User: What is the target here, and where on it does the antibody sit? These are the sequences, starting with the target and followed by the heavy and light variable domains of the first design.

Target sequence: MKKTKNYGKELIVDLHNCDPSTFSRKIIGRYFKELCKLIDMKRCELYWWDDYGLPPEKRQTKPHLKGTSAVQFIMTSNIVIHTLDILKNVYINIFSCKNFDAHKAMNFTKKWFRGNIVNYKVIERK

Starting heavy and light chains: VH: EVQLVQSGPELKKPGASVKVSCKASGYTDPVYLINWVRQAPGQGLEWMGWIFSDKGETTYADDFKGRFVFSLDTSVSTAYLQISSLKAEDTAVYYCERQNSPGNWGQGTLVTVSS VL: DIQVTQSPSSLSASVGDRVTITCITSTDDFDRLNWYQQKPGKVPKLLISGADYLHPGVPSRFSGSGSGTDFTLTISSLQPEDVATYYCLQARFYHDTFGQGTKVEIK

Reply: The target is a bacterial S-adenosylmethionine decarboxylase, possibly one domain of it, an enzyme that supplies polyamine synthesis. The modelled site combines two helical stretches (Pro20 to Arg30 and His103 to Trp112), a strand from Asn116 to Tyr120, and loops around Asn17 to Asp19 and Arg114. It is rich in positive charge: Lys26, Arg30, Lys104, Lys110, Lys111 and Arg114. The heavy chain covers the strand and the second helix, while the light chain reaches the first helix and the Lys111 end of the second.

Residues are numbered sequentially along each chain. Every structure, and every gain, loss or tie discussed here, is a computational estimate, not a measurement. Each round is compared with the reference, meaning the best design so far.

User: The first round joins heavy Val31Met, in CDR-H1, with light Arg32Met, in CDR-L1. How does the pair do?

Reply: It is predicted to be neutral, so the reference stays as it is. Heavy Met31 keeps its predecessor's contacts with target Met106, Ile117 and Tyr120, one nonpolar side chain standing in for another. Light Arg32 had hydrogen-bonded to the backbone of target Lys111 and Trp112 and packed against Trp112; Met32 gives that up and rests on Ile27 instead. Removing a positive charge from such a basic area may offset the lost hydrogen bonds, though the paired edits can't show this.

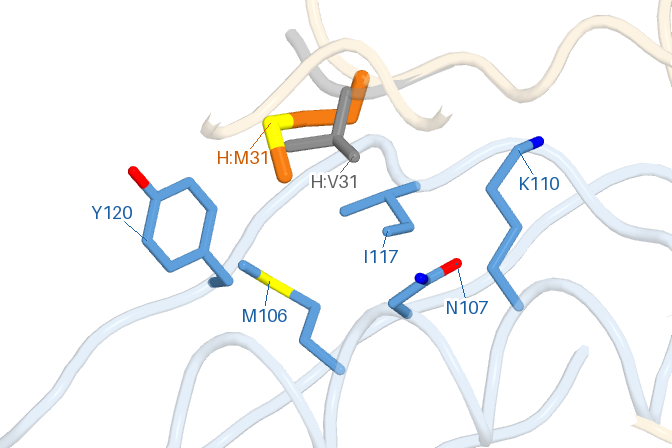
Heavy Val31Met, with the old side chain in gray, the new one in orange, and target residues including Met106, Ile117 and Tyr120 in blue. Throughout, dashed lines are the polar contacts of just the one model drawn; a bond that most other predictions lack is treated as absent in the text.

User: Next is heavy Leu33Asp alone, also in CDR-H1. What happens?

Reply: Computed binding goes down sharply, and the edit is dropped. Leu33 packs against target Lys111. With Asp33 the model finds no reliable placement for the antibody, so there are no new contacts to read. An acid near a lysine sounds attractive, but this spot probably favors a nonpolar side chain lying along the lysine's carbon chain over a charged one.

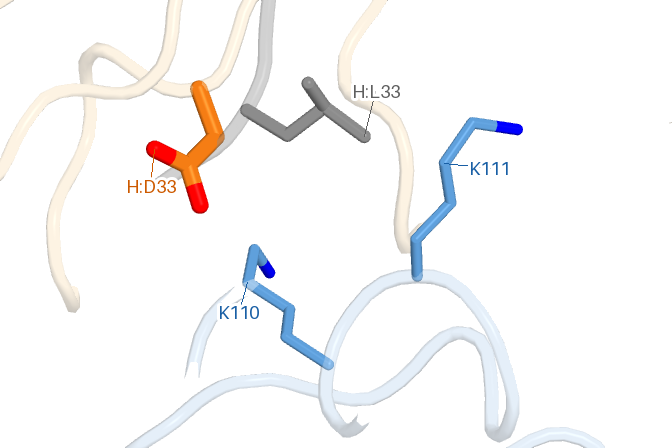
Heavy Leu33Asp laid onto the earlier design's pose, near target Lys110 and Lys111.

User: And heavy Tyr32Gly with Phe52Leu, which touches both CDR-H1 and CDR-H2?

Reply: This pair is expected to be a much weaker binder, and the reference holds. Tyr32 only grazes target Lys110, whereas Phe52 packs on Asn107 and Lys110. Once both are changed, the predicted complex is no longer dependable. Both edits remove an aromatic ring, and losing that surface is a likely cause, but the round can't divide the blame.

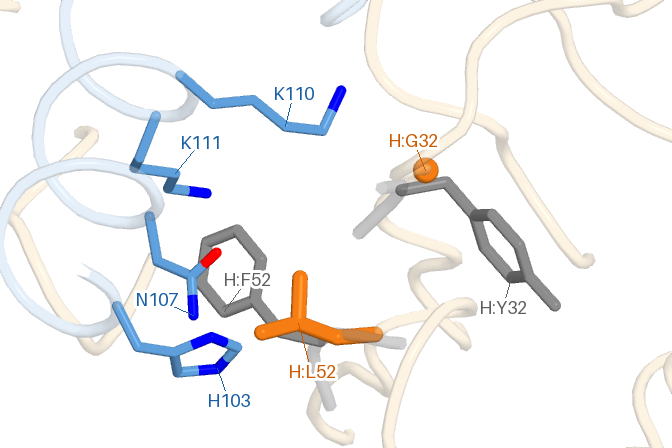
Heavy Phe52Leu and Tyr32Gly, with target His103, Asn107, Lys110 and Lys111.

User: What does light Tyr94Asp do, in CDR-L3?

Reply: It outperforms the reference in silico, so Asp94 is carried forward. Tyr94 made only marginal contact with target Leu38 and Lys104, and Asp94 holds no steady contact at all. The visible changes are in CDR-H3: heavy Gln99 gains a hydrogen bond to Lys110, and Ser101 gains backbone-to-backbone hydrogen bonds with Asn17 and Arg114. Some packing by heavy Leu33 and light Phe93 is lost. A negative charge facing a basic surface may help at a distance, but the contacts don't prove it.

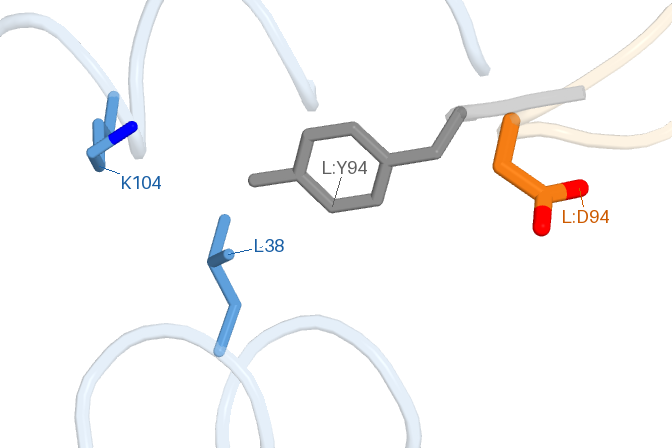
Light Tyr94Asp, beside target Leu38 and Lys104.

User: With Asp94 in the reference, how do heavy Leu33Phe and Phe52Trp fare together?

Reply: They underperform in silico by a wide margin, and neither is kept. Leu33 now touches Lys110 and Lys111 only lightly, while Phe52 still packs on Asn107 and Lys110. Both replacements are larger and aromatic, and the model can't place the result with confidence. Crowding is a reasonable guess, though either edit could be responsible.

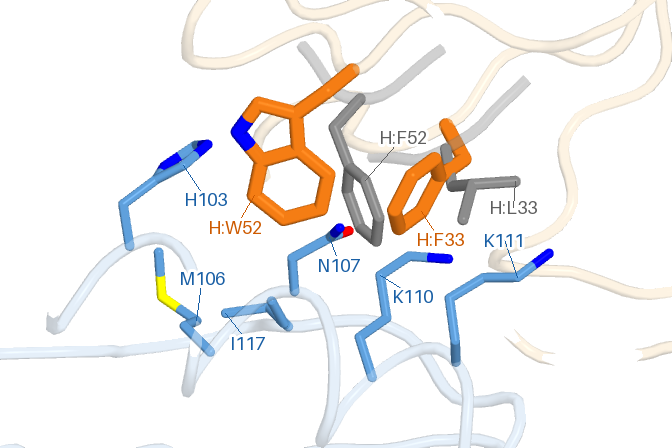
Heavy Phe52Trp and Leu33Phe, among target residues including Asn107, Lys110 and Lys111.

User: Heavy Lys55Met in CDR-H2 comes with Gln99Asp in CDR-H3. What is the result?

Reply: Computed binding falls steeply, and the reference is unchanged. Met55 still packs on target His103, as Lys55 did. The visible damage is in CDR-H3. Gln99 had hydrogen-bonded to Lys110 and to the backbone of Lys111 while packing on Arg114; Asp99 has only a salt bridge with Lys110. Nearby, Asn100 loses its hydrogen bond to Asn116, and Ser101 lets go of Asn17 and Asp19. One salt bridge apparently doesn't repay that network, which makes Gln99Asp the likelier culprit, though not a proven one.

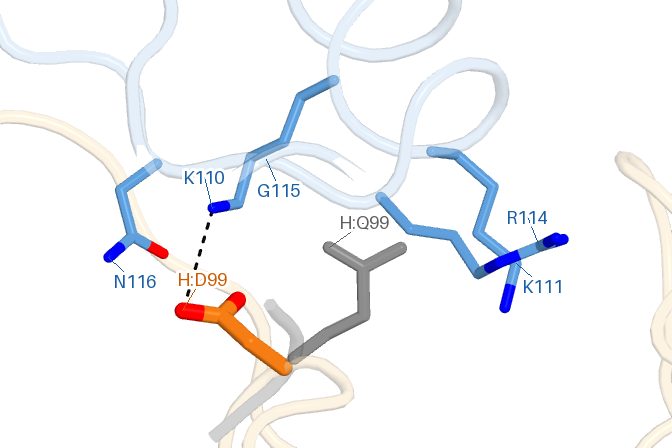
Heavy Gln99Asp, with target Lys110, Lys111, Arg114, Gly115 and Asn116.

User: What about light Phe30Pro, in CDR-L1?

Reply: No real change is predicted, and Phe30 remains in the reference. Phe30 packs on target Arg30, which Pro30 scarcely reaches. Elsewhere, heavy Leu33 regains its packing on Lys111, while Gln99 and Asn100 lose hydrogen bonds to Lys110 and Asn116. Since the aromatic contact can go at no clear cost, it probably contributes little.

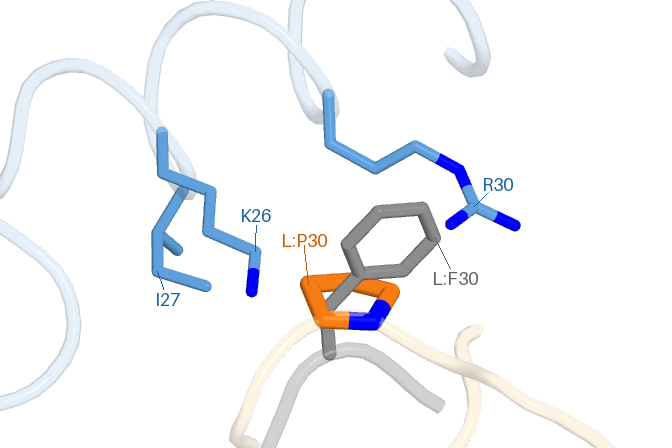
Light Phe30Pro, near target Lys26, Ile27 and Arg30.

User: The same light position appears again as Phe30Tyr, now with heavy Asp54Gly in CDR-H2. How does that compare?

Reply: The combination is predicted to be strongly deleterious and isn't adopted. Asp54 hydrogen-bonds to target His103 and packs on His103 and Met106; glycine has no side chain with which to do either. No trustworthy pose emerges for the pair. Because Phe30 tolerated proline, suspicion leans toward the loss of Asp54, but that edit is never seen alone here.

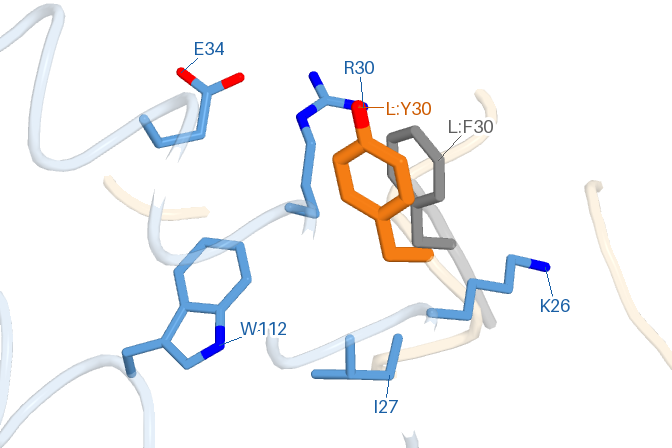
Light Phe30Tyr laid onto the earlier design's pose, with target Lys26, Ile27, Arg30, Glu34 and Trp112.

User: Heavy Pro30Met, in CDR-H1, is tried alone. Does it matter?

Reply: It comes out level with the reference, so Pro30 stays. Pro30 packs on target Ile117, Val118 and Tyr120. Met30 keeps all three, adds Asn119, and gains a backbone-to-backbone hydrogen bond with Ile117. Against that, heavy Gln99 and Asn100 lose side-chain hydrogen bonds to Lys110 and Asn116. A second nonpolar side chain seems to suit this strand about as well as the first.

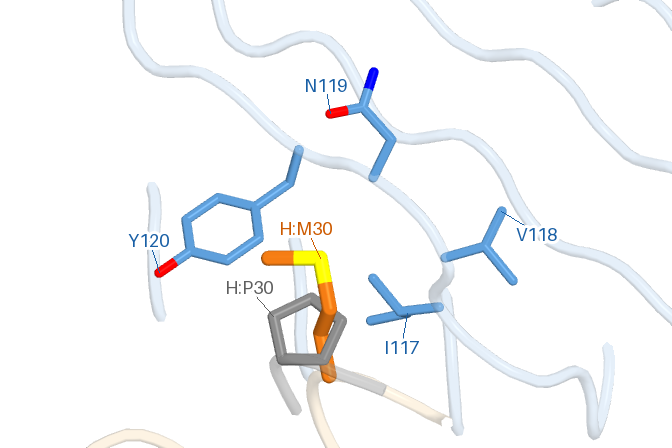
Heavy Pro30Met, along target Ile117, Val118, Asn119 and Tyr120.

User: Then heavy Pro30Thr is paired with another instance of Gln99Asp. What now?

Reply: The double edit is expected to be a weaker binder, and the reference stands. Thr30 just brushes Ile117, where Pro30 had packed on three strand residues. Asp99 this time forms salt bridges with target Lys111 and Arg114, yet Gln99's hydrogen bonds to Lys110 and to the backbone of Lys111 are gone. As before, new charge pairing seems not to make up for lost contacts, and the two edits can't be separated.

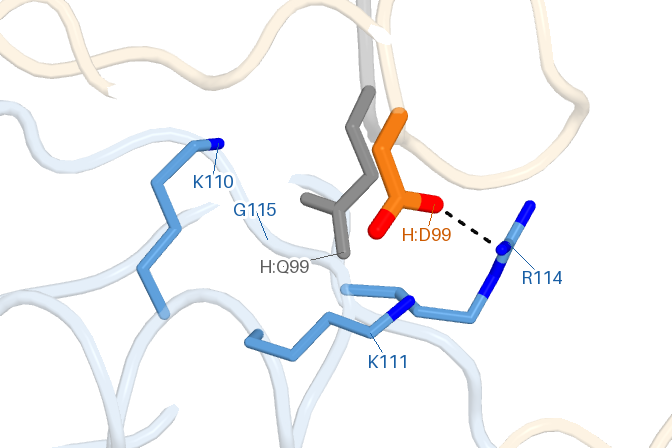
Heavy Gln99Asp, with target Lys110, Lys111, Arg114 and Gly115.

User: How does heavy Asp29Gly, in CDR-H1, do together with light Ser49Pro, a framework edit?

Reply: Computed binding drops heavily, and both are left out. Asp29 packs on target Asn116 and Ile117, and light Ser49 hydrogen-bonds to Asp19 and Ser21. Glycine offers no side chain to pack, and proline lacks serine's hydroxyl, so both contacts are plausibly lost. The model gives no dependable pose to confirm it or to say which edit hurts more.

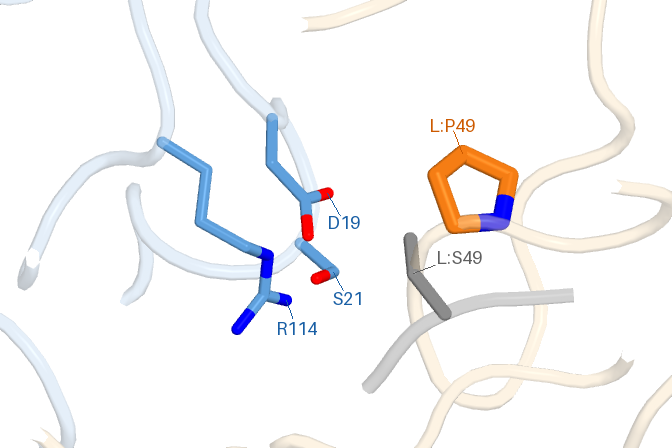
Light Ser49Pro, with target Asp19, Ser21 and Arg114.

User: Another round combines heavy Leu33Tyr with light Asp96Thr in CDR-L3. Any better?

Reply: No, it is far behind the reference in silico. Light Asp96 forms a salt bridge with target Lys111, and neutral threonine can't. Heavy Leu33, lightly touching Lys110 and Lys111, becomes a bulkier and more polar tyrosine. The predicted complex isn't reliable enough to read, so losing the salt bridge is a sensible suspect but not an isolated cause.

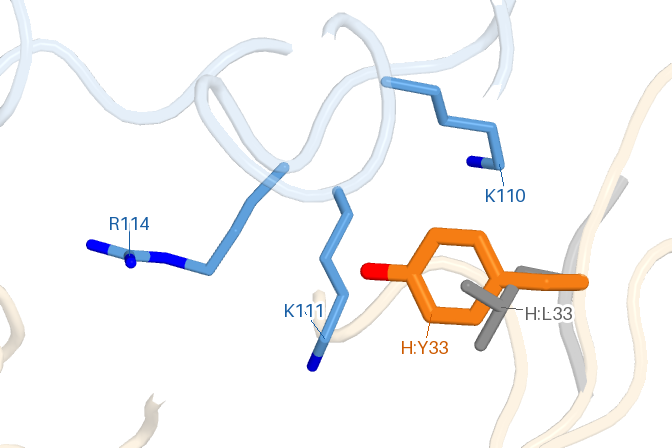
Heavy Leu33Tyr laid onto the earlier design's pose, near target Lys110, Lys111 and Arg114.

User: What if heavy Val31Leu is joined with light Ser49Glu?

Reply: The pair is predicted to be severely deleterious, and it goes no further. Val31 packs on target Met106, Ile117 and Tyr120, and leucine is also nonpolar. Ser49Glu is the more drastic change: it puts a negative charge where serine had hydrogen-bonded to Asp19, itself negative. Repulsion there is a fair inference, but no confident structure backs it up.

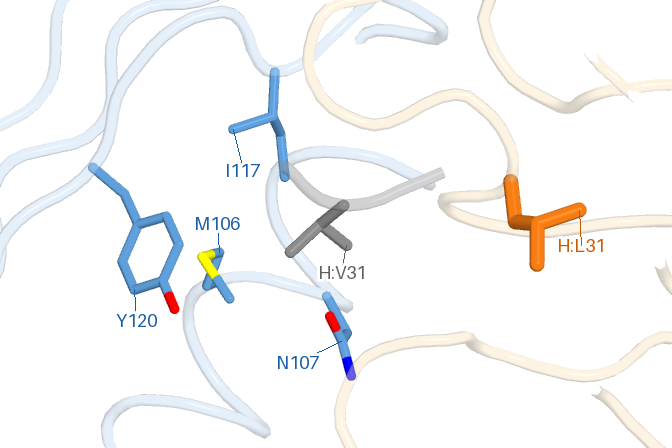
Heavy Val31Leu laid onto the earlier design's pose, with target Met106, Asn107, Ile117 and Tyr120.

User: Two light-chain edits come next, Arg32His in CDR-L1 and Ala91Phe in CDR-L3. What do they do?

Reply: Together they are predicted to be beneficial, and both enter the reference alongside Asp94. Arg32 hydrogen-bonded to the backbone of target Trp112 and packed on its ring, but sat close to Arg114, a like charge. His32 keeps the packing and relieves that clash of charges. Ala91 barely met Arg114, while Phe91 packs on it. Heavy Leu33 and light Phe93 also regain packing on Lys111 and Asn107. Less repulsion and more aromatic surface could both help; their shares are unknown.

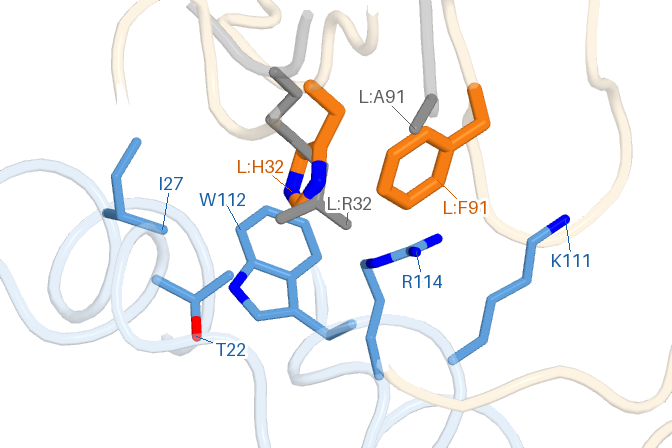
Light Arg32His and Ala91Phe, with target Thr22, Ile27, Lys111, Trp112 and Arg114.

User: Against that updated reference, what does light Asp31Gln do, in CDR-L1?

Reply: It makes no clear difference to computed binding, so Asp31 is retained. Asp31 forms a salt bridge with target Lys26. Gln31, being neutral, can't, and packs on Trp112 instead. The new contact may compensate for the old one, which suggests that this salt bridge isn't essential.

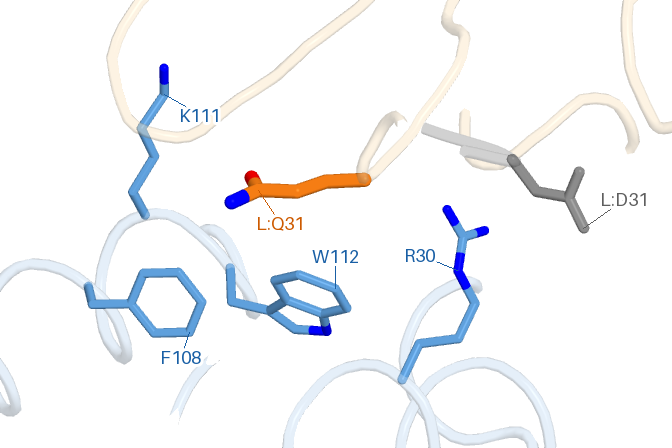
Light Asp31Gln, the old binder laid onto the new pose, with target Arg30, Phe108, Lys111 and Trp112.

User: And heavy Asn100Asp, in CDR-H3, with light Ser49Thr?

Reply: This one is expected to be a far weaker binder, and the reference keeps Asn100 and Ser49. Asn100 makes a backbone hydrogen bond to target Arg114 and a side-chain one to Asn116. Asp100 swaps these for a salt bridge with Lys110 and packing on Asn116. Thr49 keeps the hydrogen bond to Asp19 but loses the one to Ser21. Heavy Leu33, Gln99 and Ser101 also lose contacts. Trading a neutral hydrogen-bonding side chain for a charge again coincides with a loss, although the edits aren't separated.

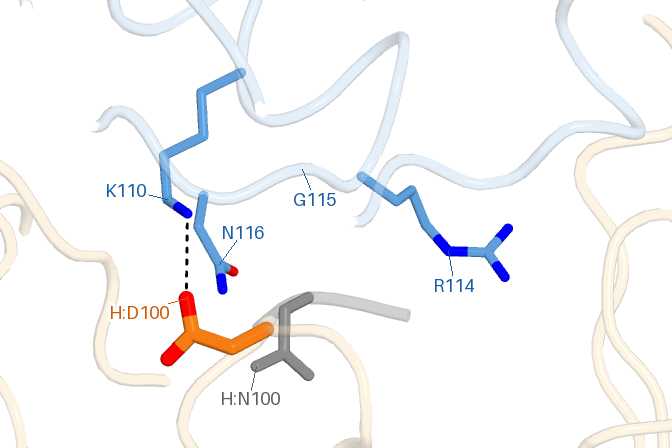
Heavy Asn100Asp, with target Lys110, Arg114, Gly115 and Asn116.

User: So which design is the overall best?

Reply: It is the reference from the Arg32His/Ala91Phe round: the starting heavy chain, unchanged, and a light chain carrying His32, Phe91 and Asp94. It is predicted to be a far stronger binder than the starting design, with a confident modelled interface.

Final heavy and light chains: VH: EVQLVQSGPELKKPGASVKVSCKASGYTDPVYLINWVRQAPGQGLEWMGWIFSDKGETTYADDFKGRFVFSLDTSVSTAYLQISSLKAEDTAVYYCERQNSPGNWGQGTLVTVSS VL: DIQVTQSPSSLSASVGDRVTITCITSTDDFDHLNWYQQKPGKVPKLLISGADYLHPGVPSRFSGSGSGTDFTLTISSLQPEDVATYYCLQFRFDHDTFGQGTKVEIK

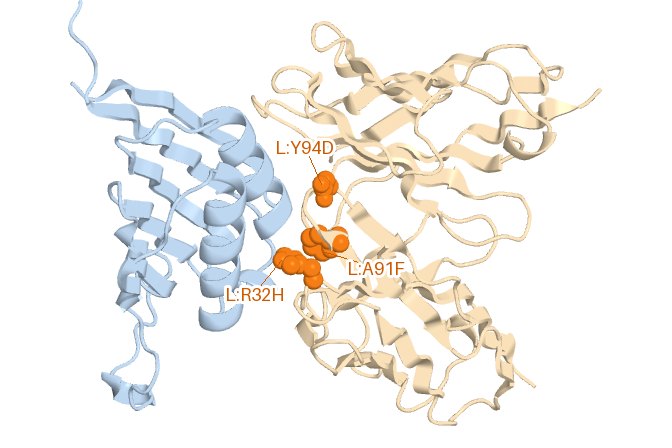
The whole final complex, target in pale blue and binder in pale orange, with the side chains that differ from the start as orange spheres.

User: What, then, does this target want from a binder?

Reply: The predictions favor a nonpolar heavy-chain patch facing the strand and the second helix. Position 30 accepts proline or methionine against Ile117, Val118 and Tyr120. Position 31 probably wants a nonpolar side chain too, though it was only changed in company. Leu33 is best kept: aspartate fails there alone, and phenylalanine and tyrosine fail in combinations. Phe52 looks similarly sensitive, but was never tested by itself.

In CDR-H3, the predictions favor neutral Gln99 and Asn100, which hydrogen-bond around Lys110, Arg114 and Asn116. Aspartate at either position accompanies every loss seen there, despite forming salt bridges. Negative charge is still useful in places: light Asp94 helps on its own, and Asp96 pairs with Lys111, whereas Asp31 can be replaced by glutamine.

Near Trp112 and Arg114, light His32 and Phe91 do well as a pair, consistent with favoring aromatic surface over another positive charge. Light Ser49 and heavy Asp54 are prudent to keep for their hydrogen bonds to Asp19, Ser21 and His103, though neither was tested alone. The main thing to avoid is assuming that a basic surface rewards an acid everywhere; the predictions favor one only where it doesn't displace packing or a hydrogen-bond network.